Shaping an antibody against an Fe(2+)-trafficking protein

The starting design was an antibody Fv that rested its loops on a largely helical face of the Fe(2+)-trafficking protein from a Chloroflexota bacterium. All structures and outcomes here came from a predictive model rather than measurement, so real binding may differ.

Starting design: VH: QVQLVQSGAEVKKPGSSVKVSCKASGGSFKYVAVIWVRQAPGQGLEWMGRILRALGKQNYAQKFQGRVTITADKSTTTAYMELSSLRSEDTAVYYCARRNFSTPIYGLADWGQGTLVTVSS VL: DIQMTQSPSTLSASVGDRVTITCRASQSIGNDLAWYQQKPGKAPKLLIYKTKPSKSGVPSRFSGSGSGTEFTLTISSLQPDDFATYYCQQDHGRSWTFGQGTKLEIK

Target: MHWSRCGGGRDRGRAHAGGTITGTLEIVCRRCGQRKQAFASAPLPGKWGAIVREQTCPDCWREWVDEQTRVINHEHLQPSQPAHRAVLYERMAAFLKLER

Computed backbone of the complex, before any changes:
């Protein structure tokens, strides 16, 4: 079903189709302070993913990914272990200035 | 405001051991590393080791491997550094310091007052 | 362990001078370097971490620069309160080693 042209018709249309399909909201990034495009989908799962999607721009996220590698190496962390991941997420929250 | 309070000065004989405590008050203690640093009279700072409190995971300076043990009490805010087989060269002020993984600061922002350990016969 | 070498060991200067202290690492440490100030009888005080960011309350005349193996601490206009011993520290490796220190004395 497709209403490719609704301008001349009586109604409708309905196809209104769609309202705006958005994967591109803007946020004020908590780390850099600038208005930036938000992630369309969270870059990690769970409640931390929701927080990051709302508060972190992709550029600052990329910086965290690089920093995460350094933290893992310095502390010899095994991210597959939940306790080690909790340490990483505390550093992440501090690095990205996240509000929980 | 975090404060690190260390145990008092000690005089030890060569061959014995010393255990210095470091108690933190204020702030979060779950996601911290506790670091031990010493300074011999008239000399520079020397890193001894650390413990990542949440994991009980230690890293020691190569120089002190086999002689130093750093621990953290799981139920309190106190960490300990024990140095065994003491020699006169171990005479120094021993500091605890800490790094809080829950802040953006990467250096050692909080330091204890220091503990003088004198090793003499 | 990564070795950190500071130069000079002692530096004589006057109030108002611009001074530079250098720290060299035995291997690349990225930007994982901190600077501390220590006065006699006191614990060290963190000035700068991760090469450039200053700890809150540190005067703007203190600045850090460098990367890899070569780092500097610069005091743009020396004040009486700045006469102290300065240490660099790397936190890149398993051990978080300090440089041997630079004593900054009044000329």
């Amino acid at each position: 079903m497709h209403w490719s042209r609704c301008g001349g018709g009586r109604d409708r249309g309905r196809a209104h189709a769609g309202g705006t399909i958005t994967g591109t909201l803007e946020i004020v990034c908590r780390r850099c302070g600038q208005r930036k495009q938000a992630f369309a989908s969270a870059p990690l799962p769970g409640k931390w993913g929701a927080i990051v999607r709302e508060q972190t721009c992709p550029d600052c996220w990329r910086e965290w990914v690089d920093e995460q590698t350094r933290v893992i190496n310095h502390e010899h962390l095994q991210p597959s272990q939940p306790a080690h991941r909790a340490v990483l997420y505390e550093r992440m929250a501090a690095f990205l200035k996240l509000e929980r | 405001q975090v404060q690190l309070v260390q145990s008092g000065a000690e005089v030890k004989k060569p061959g014995s051991s010393v255990k210095v405590s470091c108690k933190a008050s204020g702030g979060s203690f779950k996601y911290v590393a506790v670091i031990w640093v010493r300074q011999a009279p008239g000399q520079g700072l020397e890193w001894m080791g650390r413990i990542l409190r949440a994991l009980g995971k230690q890293n020691y300076a190569q120089k002190f491997q086999g002689r130093v043990t750093i621990t953290a009490d799981k139920s309190t805010t106190t960490a300990y550094m024990e140095l065994s087989s003491l020699r006169s060269e171990d005479t120094a002020v021993y500091y605890c310091a800490r790094r809080n993984f829950s802040t953006p600061i990467y250096g050692l922002a909080d330091w204890g007052q220091g503990t003088l350990v004198t090793v003499s016969s | 362990d990564i070795q950190m070498t500071q130069s000079p060991s002692t530096l004589s200067a006057s109030v108002g001078d611009r001074v530079t202290i250098t720290c060299r690492a035995s291997q690349s440490i990225g930007n994982d370097l901190a600077w501390y100030q220590q006065k006699p009888g006191k614990a060290p005080k963190l000035l700068i971490y991760k090469t450039k960011p200053s700890k809150s309350g540190v005067p703007s005349r203190f600045s850090g620069s460098g990367s890899g193996t070569e780092f500097t601490l610069t005091i743009s206009s020396l004040q009486p309160d700045d006469f102290a011993t300065y240490y660099c520290q790397q936190d890149h490796g398993r051990s978080w080693t300090f440089g041997q220190g630079t004593k900054l004395e009044i000329k």

Numbering runs sequentially along each chain. H: and L: mark the antibody's heavy and light chains, and residues without a prefix belong to the target.

At the start, H:Arg50 formed a salt bridge with Glu75, and L:Lys50 with Glu67. H:Leu55 lay against Ala83, His84 and Val87, the third heavy-chain loop reached Glu90 and Arg91, and the third light-chain loop met His74 and His76. This design was the first reference, the running best against which each step was judged.

Step 1 combined H:p.Tyr31Ser, H:p.Asn100Leu, L:p.Asp91Glu and L:p.Arg94Thr, and was predicted to bind worse. H:Tyr31 had covered Ala86, Val87 and Glu90, and L:Arg94 had hydrogen-bonded to His76. Shorter side chains may have lost that reach, but the variant could not be placed reliably.

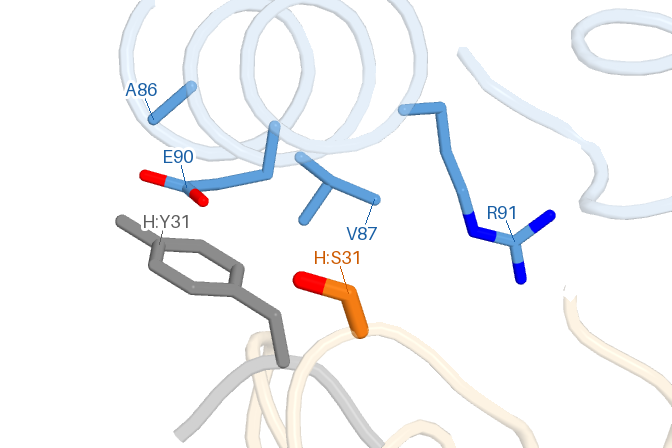
H:p.Tyr31Ser is shown near Ala86, Val87, Glu90 and Arg91, with the old side chain gray, the new one orange and target residues blue. Throughout, dashed lines are the polar contacts of just the one model drawn; the discussion ignores those that don't recur across predictions.

Step 2, H:p.Leu52Phe, left predicted binding about the same. The leucine had touched Glu75, whereas the ring leaned on Val87, and nearby H:Leu55 traded Ala83 for Leu77. These exchanges apparently balanced out.

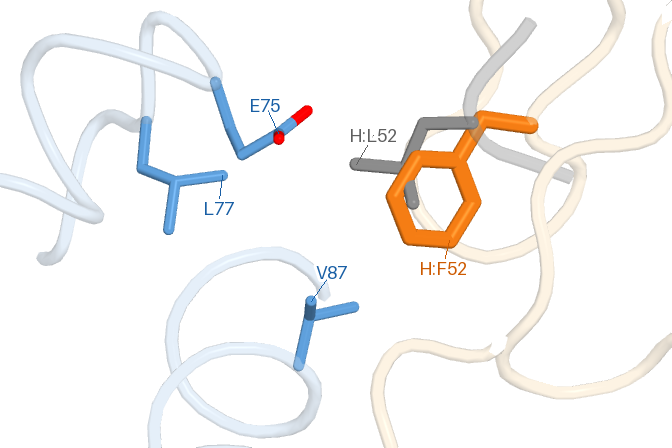
H:p.Leu52Phe is shown with Glu75, Leu77 and Val87.

In step 3, L:p.Asp91Lys gave a poorer predicted binder. The aspartate had bonded to His74 through its backbone, and no dependable pose emerged with lysine. Lysine offers the same backbone, so its length or reversed charge may have been the difficulty.

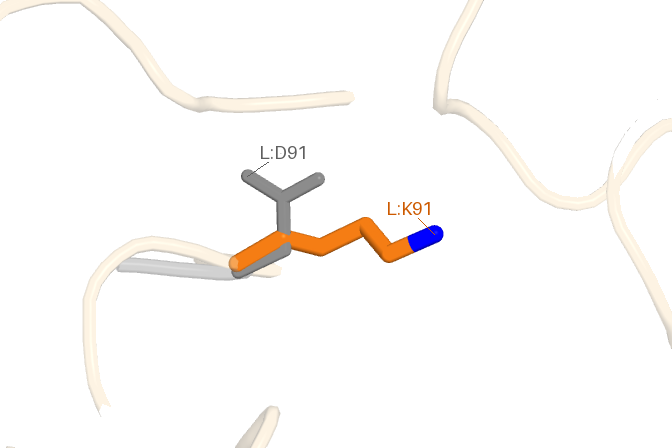
L:p.Asp91Lys is laid onto the earlier pose, with no target residue close enough to draw.

Step 4, H:p.Ser102Leu, was predicted to boost binding greatly. In the third heavy-chain loop, serine's hydrogen bond to Glu90 gave way to leucine packing against Glu90 and Arg91. Charged residues have hydrocarbon stems, and leucine probably fitted these well. Elsewhere, H:Arg99 gained contact with His74 and H:Lys57 with His84, while L:Arg94 lost its hydrogen bond to His76. This design became the reference.

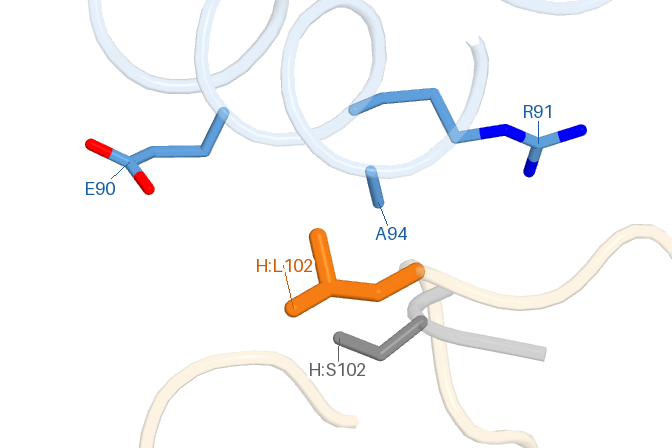
H:p.Ser102Leu is shown with Glu90, Arg91 and Ala94, the old binder laid onto the new pose.

With L:p.Pro53Thr, step 5 was predicted to bind about as well as the reference. Neither residue made lasting contact with the target from this spot in the second light-chain loop, and the proline stayed.

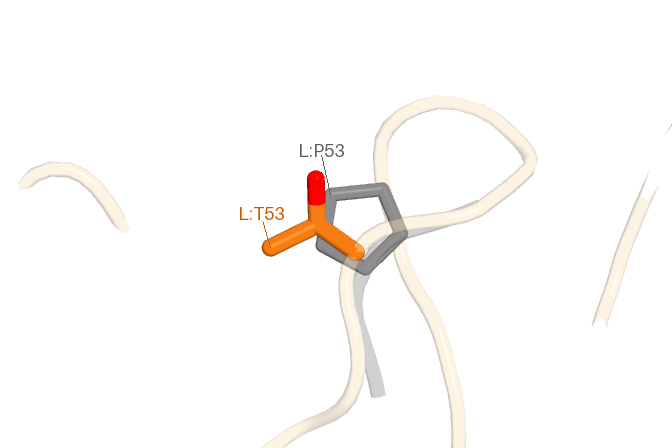
L:p.Pro53Thr is shown with no target residue within drawing range.

Step 6 tried H:p.Phe101Val, which made little difference to predicted binding. Valine gave up the ring's packing against Val71, Val87 and Arg91, but kept contact with Glu75 and a backbone hydrogen bond to Arg91. The ring therefore seemed dispensable, though the reference was unchanged.

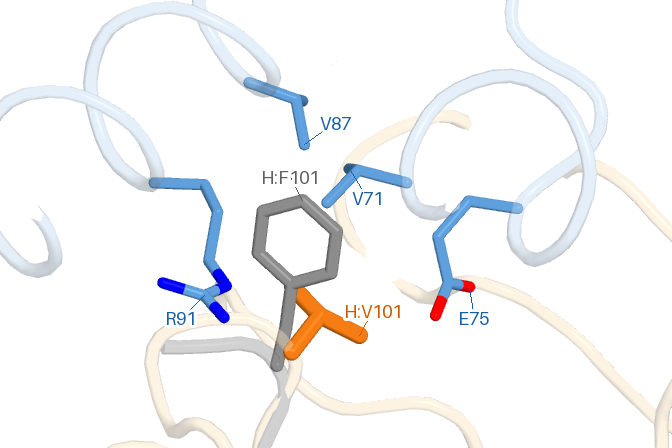
H:p.Phe101Val is shown among Val71, Glu75, Val87 and Arg91.

Step 7, L:p.Asn31Trp, yielded a comparable predicted binder and was not kept. Asparagine had hydrogen-bonded to Arg70 from the first light-chain loop, while tryptophan found no stable partner. That bond probably contributed little.

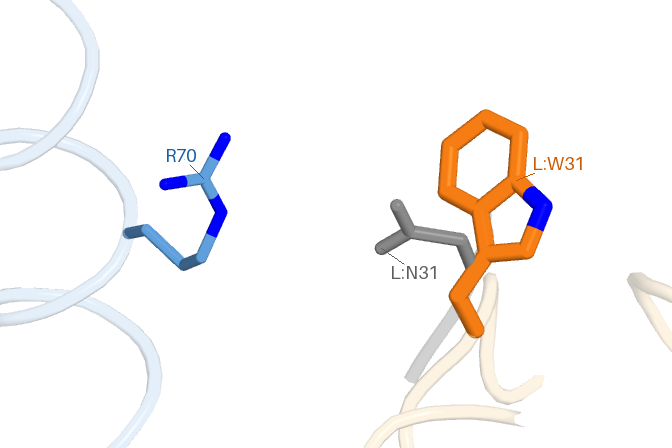
L:p.Asn31Trp is shown beside Arg70.

Step 8 brought together H:p.Arg99Gln, H:p.Leu102Phe, H:p.Pro104Asn and L:p.Gly93Ile, and was predicted to bind far worse. It removed the charge that paired H:Arg99 with Glu75 and replaced the leucine lying on Glu90 and Arg91. Exchanging proline and glycine could also have reshaped the loops, but there was no trustworthy pose to show it.

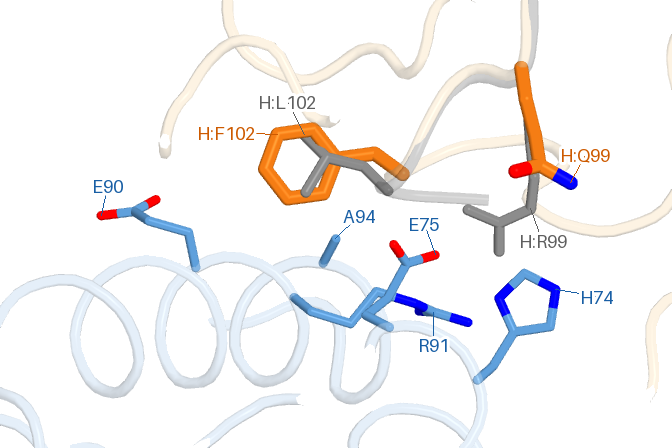
H:p.Leu102Phe and H:p.Arg99Gln are shown with His74, Glu75, Glu90, Arg91 and Ala94.

In step 9, H:p.Tyr31Lys, H:p.Ala54Gln, H:p.Asn59Pro and H:p.Tyr106Phe were predicted to diminish binding sharply. H:Tyr106 had hydrogen-bonded to Glu67 and Arg91, and H:Tyr31 had rested on Glu90. The new arrangement was uncertain. The missing hydroxyl on H:Phe106 or a proline constraining the second heavy-chain loop might have contributed.

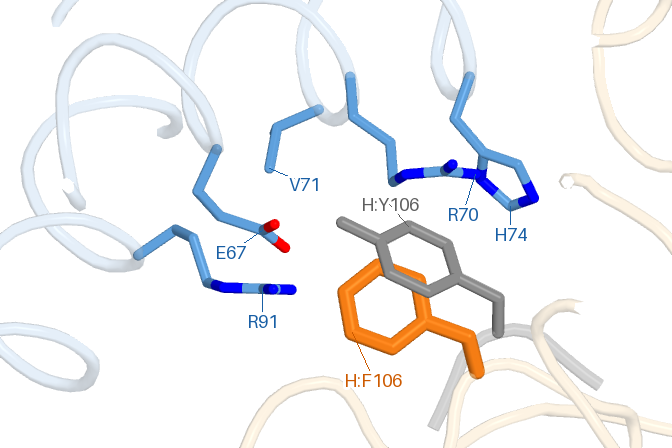
H:p.Tyr106Phe is laid onto the earlier pose near Glu67, Arg70, Val71, His74 and Arg91.

Step 10 introduced H:p.Leu52Lys, H:p.Leu102Val, H:p.Tyr106Val and L:p.Trp96Asp, making a much poorer predicted binder. The antibody shifted, with H:Lys52 forming a salt bridge to Glu75 and H:Val102 touching Val87, Glu90 and Arg91. However, H:Tyr106 and L:Trp96 had both pressed against His74, and neither replacement engaged the target steadily. The new salt bridge apparently could not offset the lost aromatic packing.

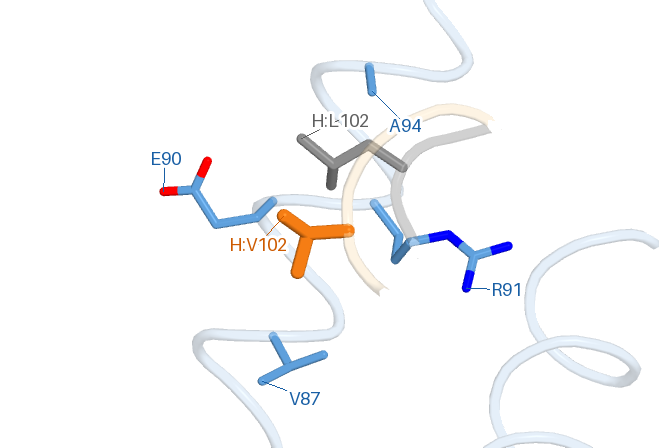
H:p.Leu102Val is shown with Val87, Glu90, Arg91 and Ala94.

Step 11, comprising H:p.Arg50Phe, H:p.Leu52Val, H:p.Leu55Phe and H:p.Tyr106Ile, was predicted to bind much worse. No clear placement emerged. Nonpolar side chains could reproduce neither the salt bridge from H:Arg50 to Glu75 nor the hydrogen bonding of the H:Tyr106 hydroxyl, which plausibly mattered.

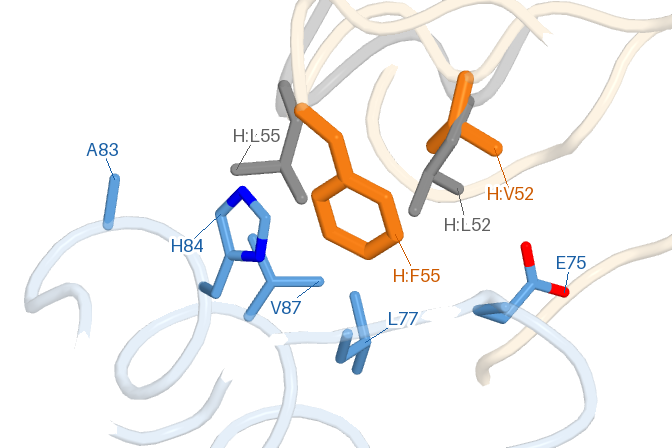
H:p.Leu55Phe and H:p.Leu52Val are laid onto the earlier pose near Glu75, Leu77, Ala83, His84 and Val87.

Step 12 combined H:p.Ala54Ile, H:p.Lys57Leu, H:p.Phe101Val and L:p.Arg94Ser, and was predicted to bind better. H:Leu57 lost lysine's hydrogen bonds to the backbone of Glu75 and His76 but still lay against His76 and His84, suggesting that a nonpolar side chain sufficed there. H:Asn59 gained packing with His76, which L:Ser94 now only grazed. H:Ile54 merely brushed Val87, H:Val101 kept contact with Glu75, and H:Arg99 no longer sat close to the like-charged Arg91. Reduced repulsion may have helped, but no single substitution could be credited. All four entered the new reference.

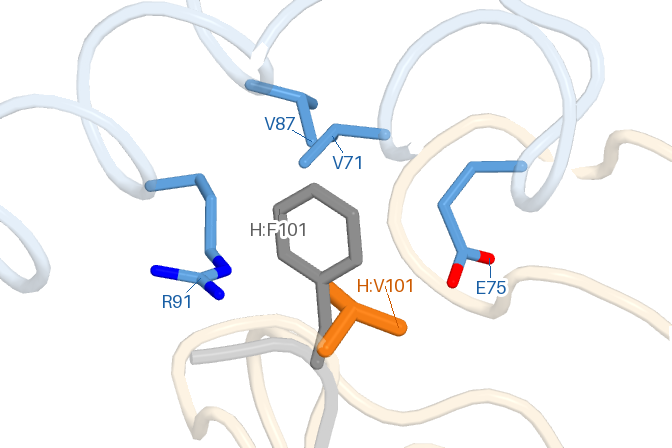
H:p.Phe101Val is shown with Val71, Glu75, Val87 and Arg91.

In step 13, H:p.Leu55Phe was predicted to diminish binding greatly. The ring kept leucine's contacts with Ala83, His84 and Val87 and added Leu77, but H:Leu57 lost its hold on His76 and His84. The bulkier residue may have crowded out its neighbour, costing more than it gained.

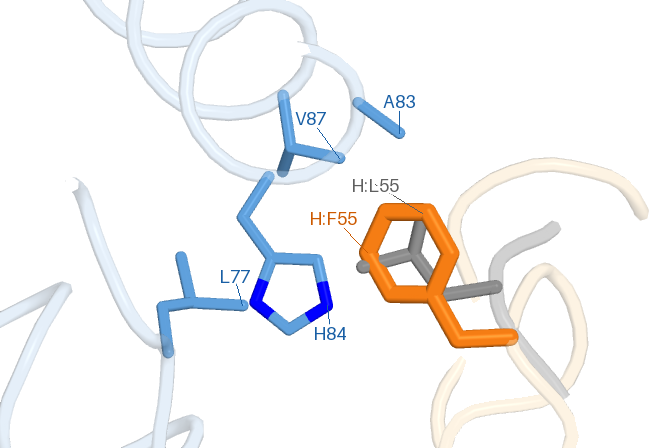
H:p.Leu55Phe is shown against Leu77, Ala83, His84 and Val87.

Step 14 applied H:p.Leu57Met, H:p.Leu102Ala, H:p.Thr103Tyr and H:p.Pro104Met, producing a far poorer predicted binder. H:Met57 retained His76 but not His84, and H:Ala102 scarcely reached the helix that leucine had covered. H:Tyr103 stayed marginal, while H:Met104 found Phe95. The lost leucine packing probably outweighed that gain, and H:Arg99 was also back near Arg91.

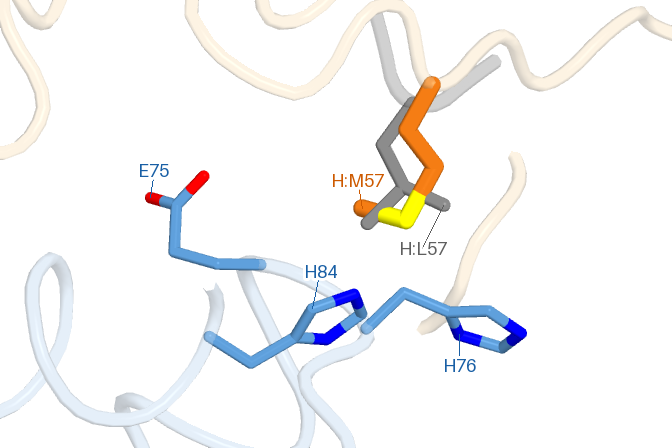
H:p.Leu57Met is shown with Glu75, His76 and His84.

With H:p.Lys30Ser, L:p.Asp91His, L:p.Gly93Ser and L:p.Ser94Arg, step 15 was predicted to bind worse. L:His91 kept aspartate's contacts with His74 and added a backbone hydrogen bond, and L:Arg94 re-engaged His76. Meanwhile, packing was lost between H:Arg99 and His74 and between L:Lys50 and Arg70. These mixed changes did not clearly explain the result.

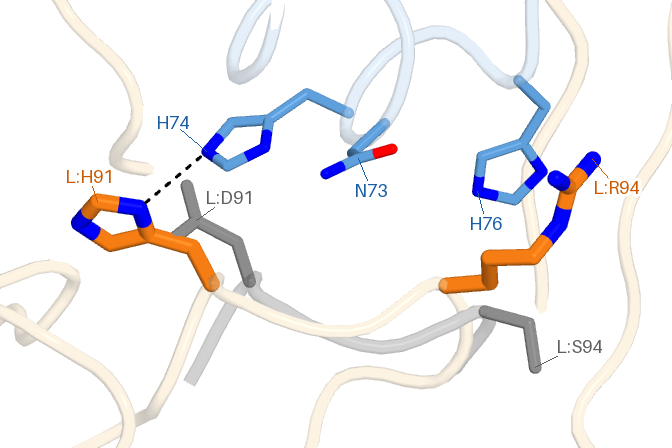
L:p.Asp91His and L:p.Ser94Arg are shown with Asn73, His74 and His76.

Step 16 joined H:p.Leu52Tyr, H:p.Leu55Ala, H:p.Leu102Glu and L:p.Asp91Phe in a much poorer predicted binder. Its pose was unresolved. Alanine would have covered less of the Ala83, His84 and Val87 patch, and H:Glu102 may have been repelled by Glu90, where leucine had packed.

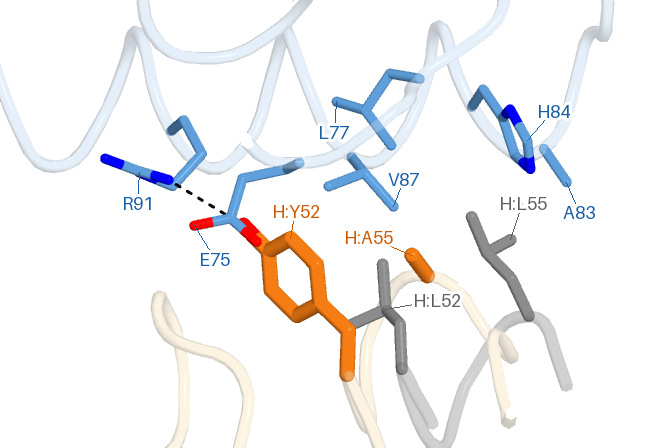
H:p.Leu55Ala and H:p.Leu52Tyr are shown with Glu75, Leu77, Ala83, His84, Val87 and Arg91.

In step 17, H:p.Leu55Ile, H:p.Arg99Leu, H:p.Leu102Tyr and L:p.Asn31Asp were predicted to diminish binding severely. The variant found no convincing position. Losing the salt bridge from H:Arg99 to Glu75 while changing the shape of two packed leucines offered a possible explanation.

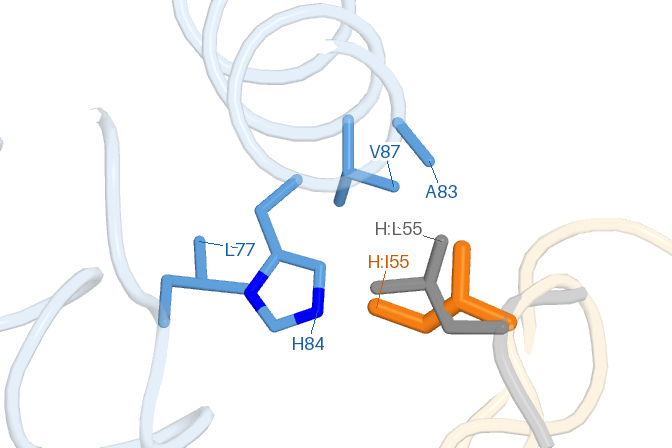
H:p.Leu55Ile is shown near Leu77, Ala83, His84 and Val87.

Step 18 tried H:p.Leu52Pro, H:p.Leu55Gln, H:p.Tyr106Asp and L:p.Trp96Tyr, and was predicted to bind far worse. The new contacts could not be established. Both aromatic residues against His74 had changed, and an aspartate near Glu67 or a polar glutamine near Val87 may have been a poor match.

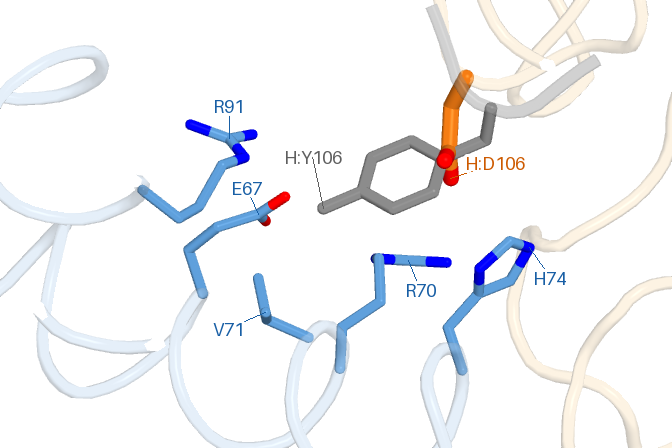
H:p.Tyr106Asp is laid onto the earlier pose near Glu67, Arg70, Val71, His74 and Arg91.

The best design overall came from step 12 and carried H:p.Ala54Ile, H:p.Lys57Leu, H:p.Phe101Val, H:p.Ser102Leu and L:p.Arg94Ser. It was predicted to bind far better than the start, with moderate confidence in the modelled interface.

Final design: VH: QVQLVQSGAEVKKPGSSVKVSCKASGGSFKYVAVIWVRQAPGQGLEWMGRILRILGLQNYAQKFQGRVTITADKSTTTAYMELSSLRSEDTAVYYCARRNVLTPIYGLADWGQGTLVTVSS VL: DIQMTQSPSTLSASVGDRVTITCRASQSIGNDLAWYQQKPGKAPKLLIYKTKPSKSGVPSRFSGSGSGTEFTLTISSLQPDDFATYYCQQDHGSSWTFGQGTKLEIK

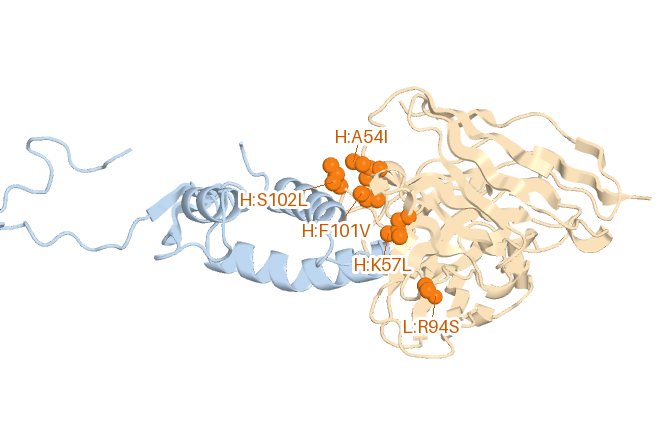
The final complex is shown with the target pale blue, the binder pale orange and the side chains that differ from the start as orange spheres.

Against this target, the predictions favored medium-sized nonpolar side chains, with H:Leu102 on Glu90 and Arg91, H:Leu55 on Ala83, His84 and Val87, and, less certainly, H:Leu57 on His76 and His84. They also favored designs that kept positive H:Arg50 and H:Arg99 at Glu75, aromatic H:Tyr106 and L:Trp96 at His74, and the tyrosine's hydrogen bond to Glu67, although these residues were only ever changed in groups. Beside His74, no design that replaced the small, acidic L:Asp91 matched its reference. The predictions argued against lysine there, against phenylalanine in place of H:Leu55, and against replacing several of these central residues at once.